The target is ejaculatory bulb-specific protein 3-like, from Tenthredinoidea: MKWYSASILIALIAAVVADQKTYTDKWDNLDVTPIFRNSRLFLNYKECILGKRVTGCPQEAVELKRVIPEALSTRCAKCSDKQKDKMKDILEKICAEQPESFKEFLDRFDPTGEHRVAYEDKFGKLKGNC

The starting design is a 63-residue minibinder: PSPLEEFMEAMFSFLQNFALENGGPAQNADGDEAQELFEDMLEFFFEQMERLQREEERRRRRQ

The predicted pose of the binder on its target:
Amino acid sequence: MKWYSASILIALIAAVVADQKTYTDKWDNLDVTPIFRNSRLFLNYKECILGKRVTGCPQEAVELKRVIPEALSTRCAKCSDKQKDKMKDILEKICAEQPESFKEFLDRFDPTGEHRVAYEDKFGKLKGNC
Amino acid sequence: PSPLEEFMEAMFSFLQNFALENGGPAQNADGDEAQELFEDMLEFFFEQMERLQREEERRRRRQ
Repeated sequence: MKWYSASILIALIAAVVADQKTYTDKWDNLDVTPIFRNSRLFLNYKECILGKRVTGCPQEAVELKRVIPEALSTRCAKCSDKQKDKMKDILEKICAEQPESFKEFLDRFDPTGEHRVAYEDKFGKLKGNC
Repeated sequence: PSPLEEFMEAMFSFLQNFALENGGPAQNADGDEAQELFEDMLEFFFEQMERLQREEERRRRRQ
């Protein structure tokens, strides 16, 4: 009953390890600082990611909108370490500089608040005005 | 392809889609705002291209 063998368990572990592709790194080198300095750029990216605008959307915003629900539900299992660090830096910057927009993102992607609670239980409260 | 080449392709795709969707930068329902967004997006893309070019040059000098 129990010990169906280490070989079955090892095969399952190997299958999970073999499926460790990360999200695309195409945008990993994008510098987001100019977006935060220009309210017109920030609003365009925000509305594209939220789904409030569907025209004039850059590819990185379209891709981010598509992957955010999976990233939240899997606790970023497919994120590289670089992507996790970048996500944290961006979230803290939004929280500090655009707290109303941070709430809009939460309402769209984390309406129950469960993902934020889980994050803060493990890593402490997000720094900033949120 | 290099990170610069991938970014340039994405920039050209954005420009083409923006022109097709709006009949040109000045042709959308909000006219002046769409033109200003287009200009700001172009400036953003150009700044990214310059930054990526400098990073590529610096990487080659270390080799």

The site combines helical target residues (Pro34, Ile35, Arg40, Leu41, Asn44, Tyr45, Gln59, Glu60) with loop residues, including Asp25 to Asp31, Asn38 and Arg53 to Pro58. The binder faces it with its first and third helices. All structures and outcomes here are computed, not measured. Each variant is built on, and compared with, the parent sequence, meaning the best design so far.

## Variant 1

The binder receives asparagine in place of Ala10, asparagine in place of Phe44 and aspartate in place of Gln48. Ala10 rests on the target's Trp27, Phe44 on its Leu30, Pro34, Ile35 and Leu41, and Gln48 on its Leu30 and Asp31.

This variant is predicted to bind less tightly than the parent sequence, and it cannot be placed reliably. A polar group in a hydrophobic patch and an acid beside the target's Asp31 are both plausible causes.

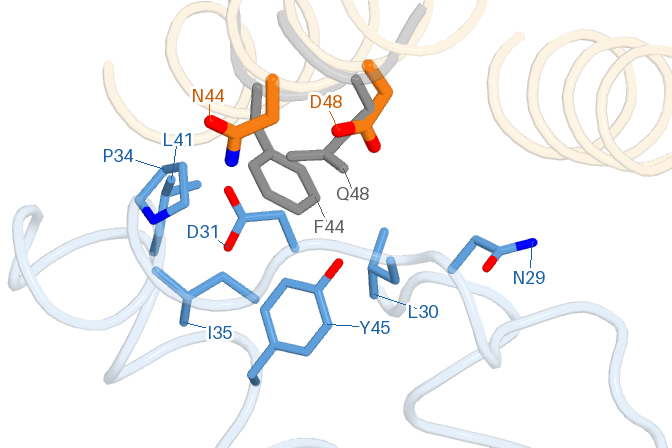
Asparagine at 44 and aspartate at 48, laid onto the parent's pose near target Leu30, Asp31 and Leu41 (old side chains gray, new orange, target blue). Throughout, dashed lines are the polar contacts of just the one model drawn; only those that persist from model to model count as bonds in the text.

## Variant 2

The mutations are isoleucine in place of Phe44, over that hydrophobic patch, and lysine in place of Arg51, which touches the target's Asp31 and hydrogen-bonds to its Asn29 backbone.

Predicted affinity is lower than the parent's, and the pose is uncertain. Hydrophobicity and charge are conserved, so the ring's breadth or arginine's hydrogen-bonding geometry may matter.

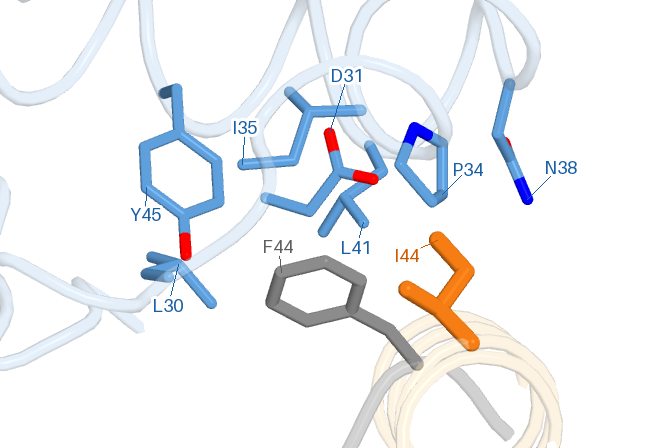
Isoleucine in place of Phe44, with target Leu30, Pro34, Ile35 and Leu41.

## Variant 3

This variant has glutamine in place of Phe7, a first-helix residue lying against the target's Leu30.

The predicted consequence is strengthened binding, and the mutation is carried forward. Gln7 only grazes Leu30, while the binder's Ser13 settles against target Gln59 and its Phe14 leaves target Cys57. A flexible amide may suit this largely polar loop better than a bulky ring.

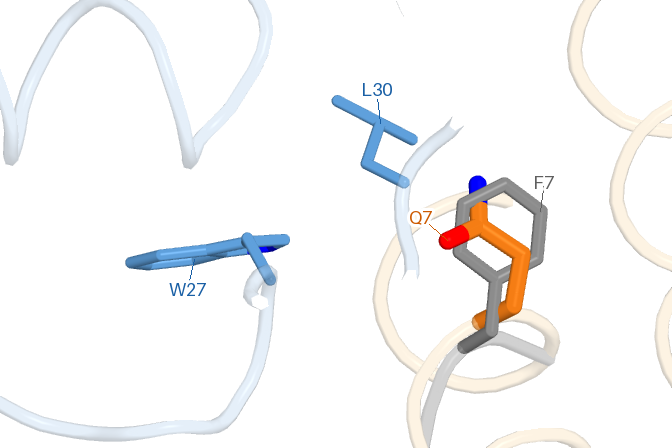
Glutamine in place of Phe7, with target Trp27 and Leu30.

## Variant 4

The mutation is histidine in place of Phe45, which just brushes the target's Glu60.

It would seem that this leaves predicted affinity about where it was, and the parent stays. His45 lightly touches the target's Tyr45, Pro58 and Glu60, while binder Ser13 loses Gln59 and binder Phe14 loses Gly56. Position 45 appears to be a tolerant edge.

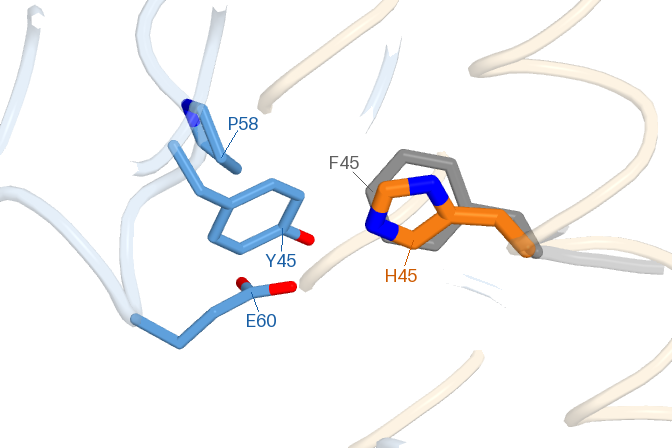
Histidine in place of Phe45, with target Tyr45, Pro58 and Glu60.

## Variant 5

Here the binder takes alanine in place of Glu36, histidine in place of Phe45 and alanine in place of Leu52. Glu36 forms a salt bridge with the target's Arg40, while Phe45 and Leu52 skim its Glu60 and Asn29, respectively.

Computed affinity shows no real departure from the parent, which is kept. Ala36 still touches Arg40, His45 hydrogen-bonds to Glu60, and Ala52 is out of contact. The binder's Glu33 takes over the salt bridge, perhaps compensating for Glu36.

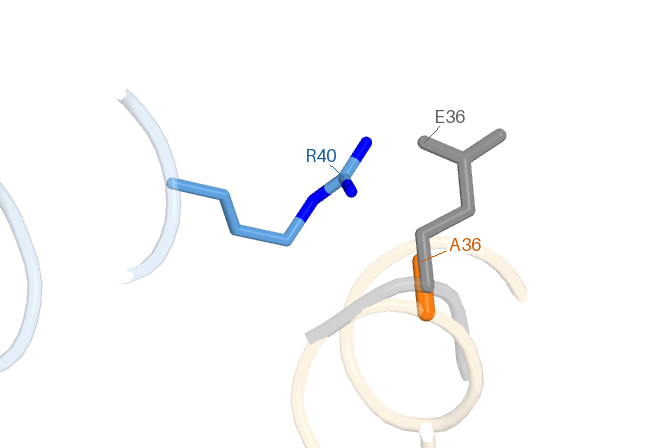
Alanine in place of Glu36, with target Arg40.

## Variant 6

The mutations are phenylalanine in place of Leu4, which has no lasting target contact, and glutamate in place of Phe14, which lies on the target's Gly56.

This variant is predicted to bind more tightly, and becomes the parent sequence. Glu14 rests against the target's Pro58 and Gln59 and hydrogen-bonds to the backbone of Gln59 and Glu60. Binder Gln7 gains a hydrogen bond to target Asn29, though Ser13 loses its bond to Gln59.

A carboxylate suits exposed backbone NH groups at the start of a helix, which could explain the gain. Phe4 makes no lasting contact, but its share is not separated.

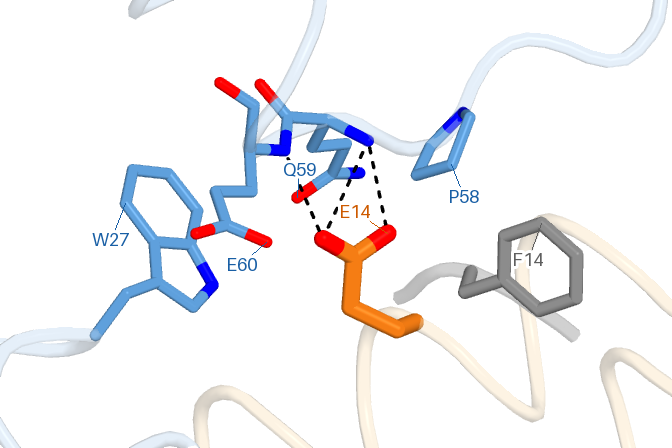
Glutamate in place of Phe14, the old binder laid onto the new pose, with target Pro58, Gln59 and Glu60.

## Variant 7

The binder has tyrosine in place of Phe38, a third-helix residue without a consistent target contact.

Modelled affinity is higher, and the tyrosine is kept. It makes no consistent contact either, but binder Ser13 and Asn17 gain hydrogen bonds to target Gln59 and the Cys57 backbone, respectively. The effect may be indirect, through how the helices sit.

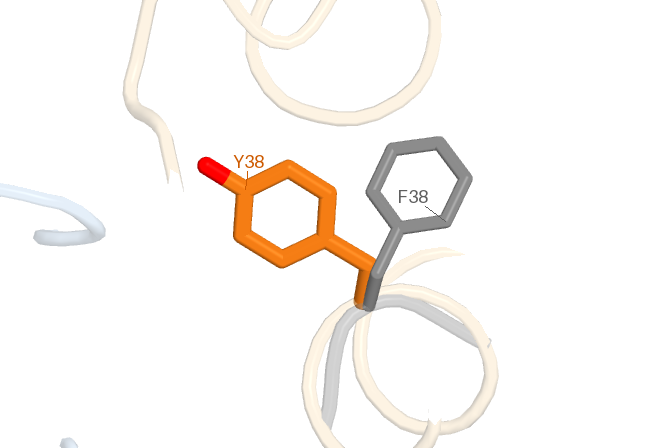
Tyrosine in place of Phe38, with no target residue close enough to draw.

## Variant 8

This variant has valine in place of Ala26, off the interface in the second helix, and isoleucine in place of Phe45, which now rests on the target's Pro58.

The expected consequence is preserved binding, and the parent stays. Neither new residue holds a target contact, and binder Glu14 loses its backbone bond to target Glu60, sitting near that like charge. The ring at 45 seems dispensable.

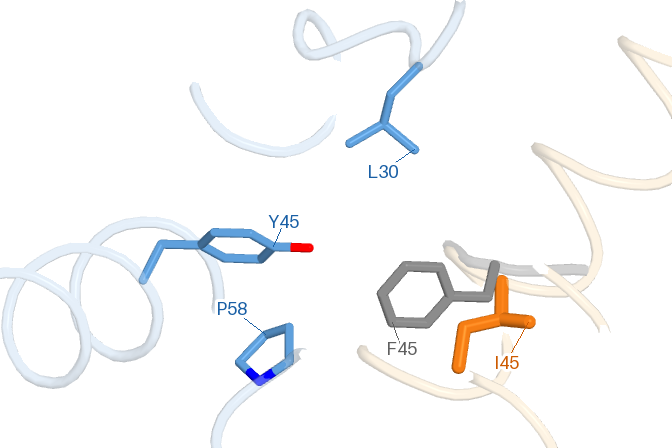
Isoleucine in place of Phe45, with target Leu30, Tyr45 and Pro58.

## Variant 9

The mutations are alanine in place of Leu20, alanine in place of Glu36 and isoleucine in place of Leu42. Only Glu36 engages the target, salt-bridging its Arg40.

It would seem that these leave predicted affinity higher, and all three are carried forward. Ala36 stays against Arg40 and binder Glu33 again supplies the salt bridge, while the hydrogen bonds from Ser13 and Asn17 disappear. Ala20 and Ile42 remain off the interface. The contacts do not explain the gain, and no single mutation can be credited.

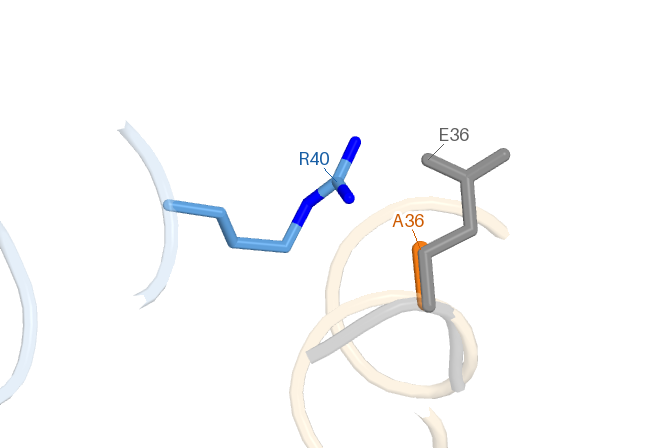
Alanine in place of Glu36, beside target Arg40.

## Variant 10

The binder takes lysine in place of Met11, glycine in place of Asp40 and methionine in place of Leu52. Met11 covers the target's Trp27 and Leu30, and Leu52 grazes its Asn29. Asp40 salt-bridges target Arg40, hydrogen-bonds to Asn38 and touches Leu41.

Computed affinity shows a steep decline from the parent, with no dependable pose. Lysine brings charge to a hydrophobic contact, while glycine removes a polar anchor and tends to loosen helices; either could be responsible.

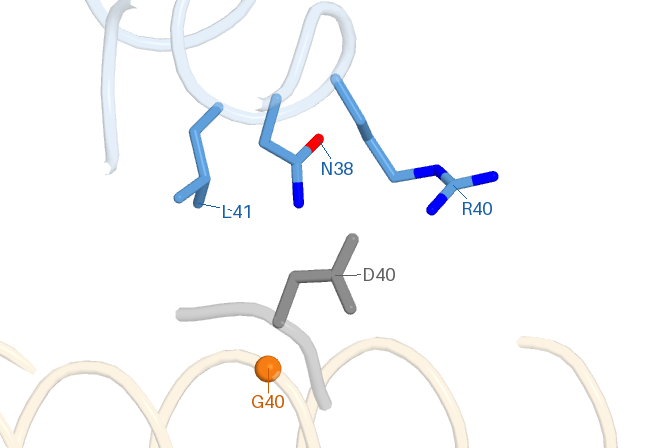
Glycine in place of Asp40, laid onto the parent's pose, with target Asn38, Arg40 and Leu41.

## Variant 11

The mutation is alanine in place of Pro25, in the second helix and clear of the target.

Taken alone, it is expected to make binding much weaker. Ala25 is also clear of the target, but the pose shifts: binder Met11 loses Trp27, Phe18 loses Pro58, and Glu14 loses the Glu60 backbone. Proline's rigidity probably helps orient the binding helices.

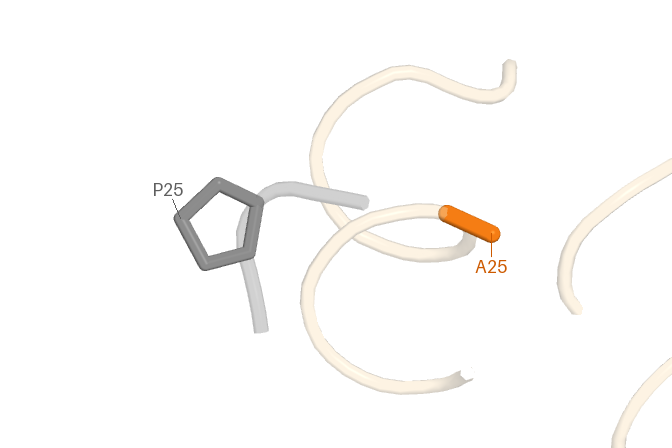
Alanine in place of Pro25, the old binder laid onto the new pose, with no target residue close enough to draw.

## Variant 12

This variant has methionine in place of Ala34, which has no regular contact with the target.

Predicted affinity is similar to the parent's, so the alanine stays. Met34 just reaches the target's Arg53, a touch apparently too light to matter.

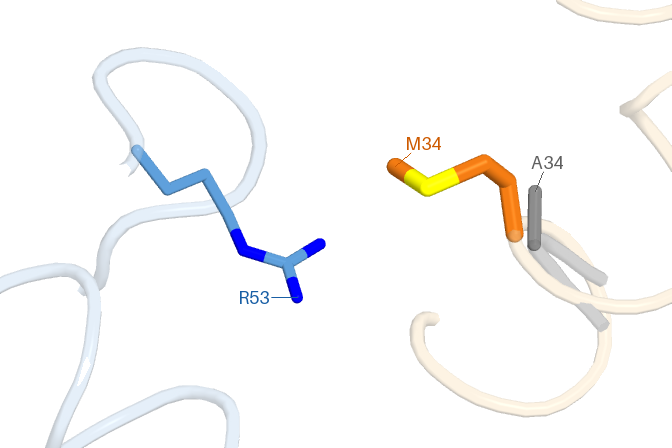
Methionine in place of Ala34, with target Arg53.

## Variant 13

The mutations are alanine in place of Ser13 and leucine in place of Glu55. Neither position holds a stable target contact in the parent.

The modelled consequence is weakened binding. Both new residues stay off the target. Binder Phe4 and Gln7 gain contacts at target Asn29, but Glu14, Phe18 and Tyr38 lose theirs with the Glu60 backbone, Pro58 and Gly56, respectively. A looser hold on that segment may account for the decline.

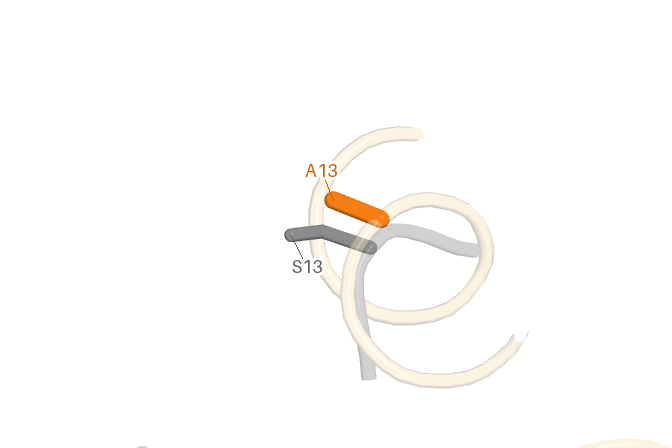
Alanine in place of Ser13, with no target residue close enough to draw.

## Variant 14

The binder receives glutamine in place of Glu5, lysine in place of Leu15 and leucine in place of Glu55, all without persistent target contacts.

It would seem that these leave predicted affinity far lower. Leu55 reaches the target's Asn29, but binder Phe18 and Phe45 leave Pro58, and Tyr38 leaves Gly56. Lys15, though off the interface, might disturb packing between the binder's helices.

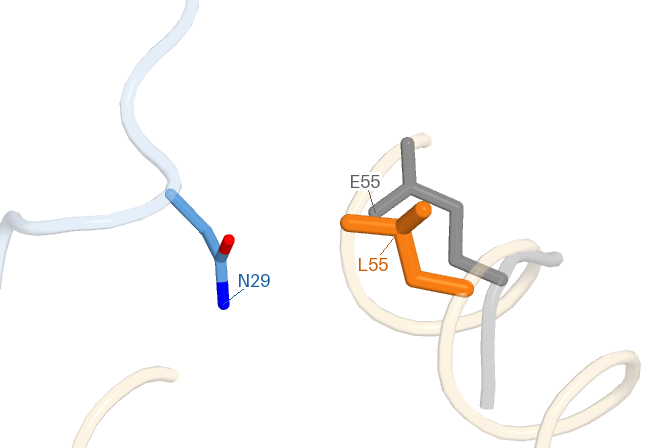
Leucine in place of Glu55, with target Asn29.

## Variant 15

This variant combines methionine in place of Ala34, histidine in place of Phe45 and leucine in place of Glu55. Of the old residues, only Phe45 meets the target, at Pro58.

Expected affinity shows no clear departure from the parent, which stands. Met34 brushes the target's Arg53, His45 hydrogen-bonds to its Glu60 and Leu55 lies on its Asn29, while binder Glu14 loses the Glu60 backbone. Since Leu55 is tolerated here, its companion mutations are the likelier causes in variants 13 and 14.

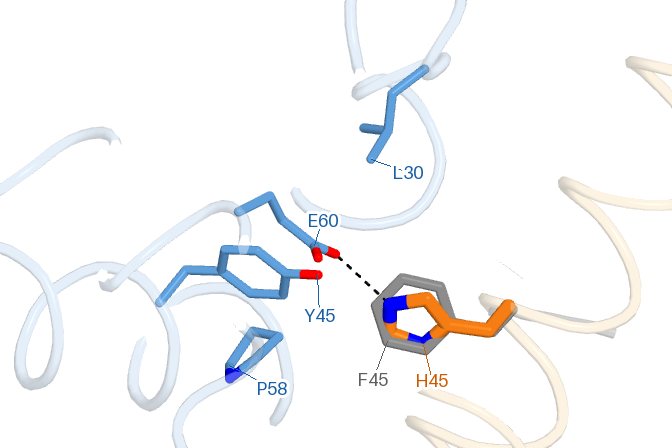
Histidine in place of Phe45, with target Leu30, Tyr45, Pro58 and Glu60.

## Variant 16

The mutation is alanine in place of Leu52, which lightly touches the target's Asn29.

Taken alone, this variant is predicted to bind far less tightly than the parent sequence. Ala52 is out of contact, and the first helix rearranges: Gln7 trades target Asn29 for Trp27, Ala10 leaves Lys26, and Pro3 and Glu6 meet Asp25 and Lys26. Variant 5 tolerated this mutation in a different background, before Gln7 bonded to Asn29, so Leu52 may support that later arrangement.

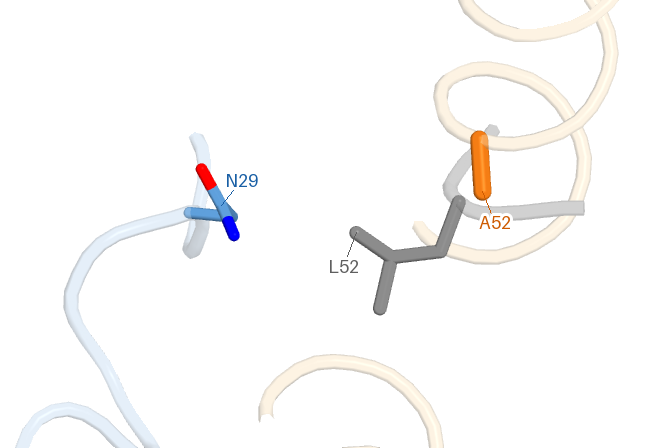
Alanine in place of Leu52, with target Asn29.

## Variant 17

The binder has glutamine in place of Phe46, a third-helix residue that does not engage the target.

Computed affinity is similar, and the parent is retained. Gln46 also stays off the interface, suggesting that this ring contributes little.

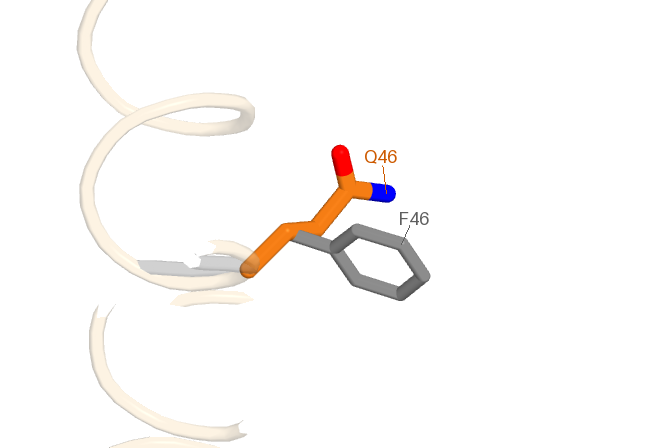
Glutamine in place of Phe46, with no target residue close enough to draw.

## Variant 18

The mutation is tyrosine in place of Phe45, which sits against the target's Pro58.

The predicted consequence is preserved binding, and the parent stays. The new tyrosine hydrogen-bonds to target Glu60, but binder Glu14 loses Pro58 and the Glu60 backbone. As with histidine, gains at this edge may be offset by losses nearby.

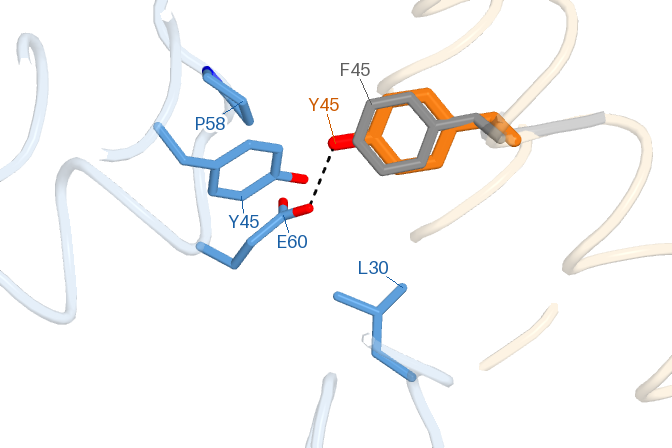
Tyrosine in place of Phe45, with target Tyr45, Pro58 and Glu60.

## Variant 19

The binder takes histidine in place of Asp40, leucine in place of Phe44 and isoleucine in place of Leu52. Asp40 bonds to the target's Asn38 and Arg40, Phe44 covers its hydrophobic patch, and Leu52 skims its Asn29.

It would seem that these leave predicted affinity much lower, with no trustworthy pose. Losing the acid and shrinking the hydrophobic anchor are both likely costs, and isoleucine at 52 may add another.

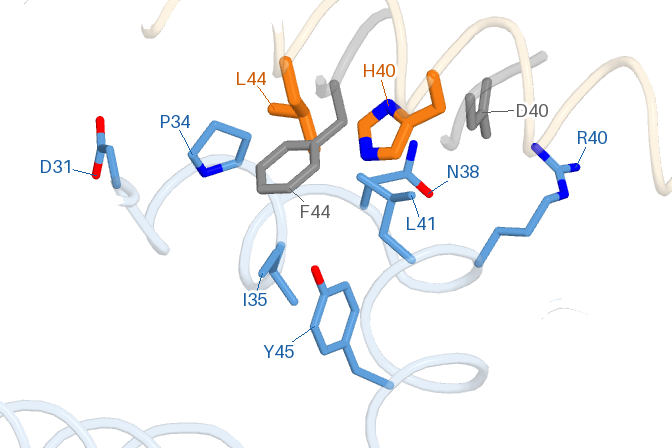
Leucine at 44 and histidine at 40, laid onto the parent's pose, with target Pro34, Ile35, Asn38, Arg40 and Leu41.

## The resulting design

The best design overall is variant 9: PSPFEEQMEAMFSELQNFAAENGGPAQNADGDEAQALYEDMIEFFFEQMERLQREEERRRRRQ

It differs from the start at Phe4, Gln7, Glu14, Ala20, Ala36, Tyr38 and Ile42. Its interface is confidently modelled, and its predicted binding is far better than the starting design's.

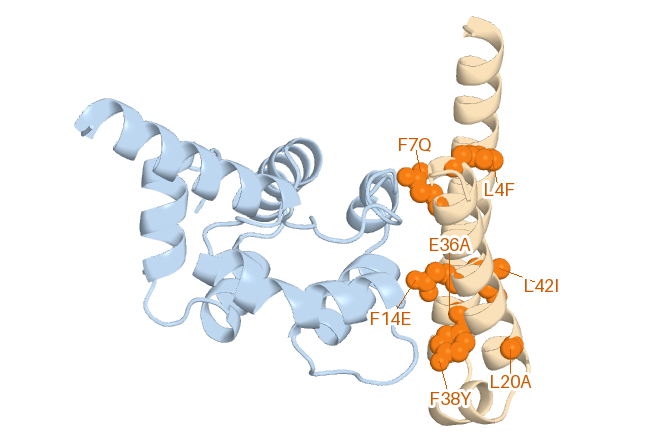
The final complex, target pale blue and binder pale orange, with side chains that differ from the start as orange spheres.

## What the target wants

The predictions favor a hydrophobic center: binder Phe44 on the target's Leu30, Pro34, Ile35 and Leu41, Met41 on its Leu41, Tyr45 and Pro58, and Met11 on its Trp27 and Leu30. Around this they favor acids at 33 and 40 facing target Arg40, with alanine sufficient at 36, and Gln48 and Arg51 along target Asn29 and Asp31. Every variant altering 40 or 44 fares worse, though always with other mutations present.

On the first helix, they favor glutamine at 7 for the target's Asp25 to Asn29 loop and glutamate at 14 for its Gln59 and Glu60 backbone. Binder Phe18 and Tyr38 cover the neighboring Gly56 to Pro58 stretch.

Positions 34, 45 and 46 accept the substitutions tried without predicted gain. The predictions argue against alanine at 25 or, in this design, at 52, and more tentatively against lysine at 11 or 15. Residues with little or no target contact can still be holding the interface in position.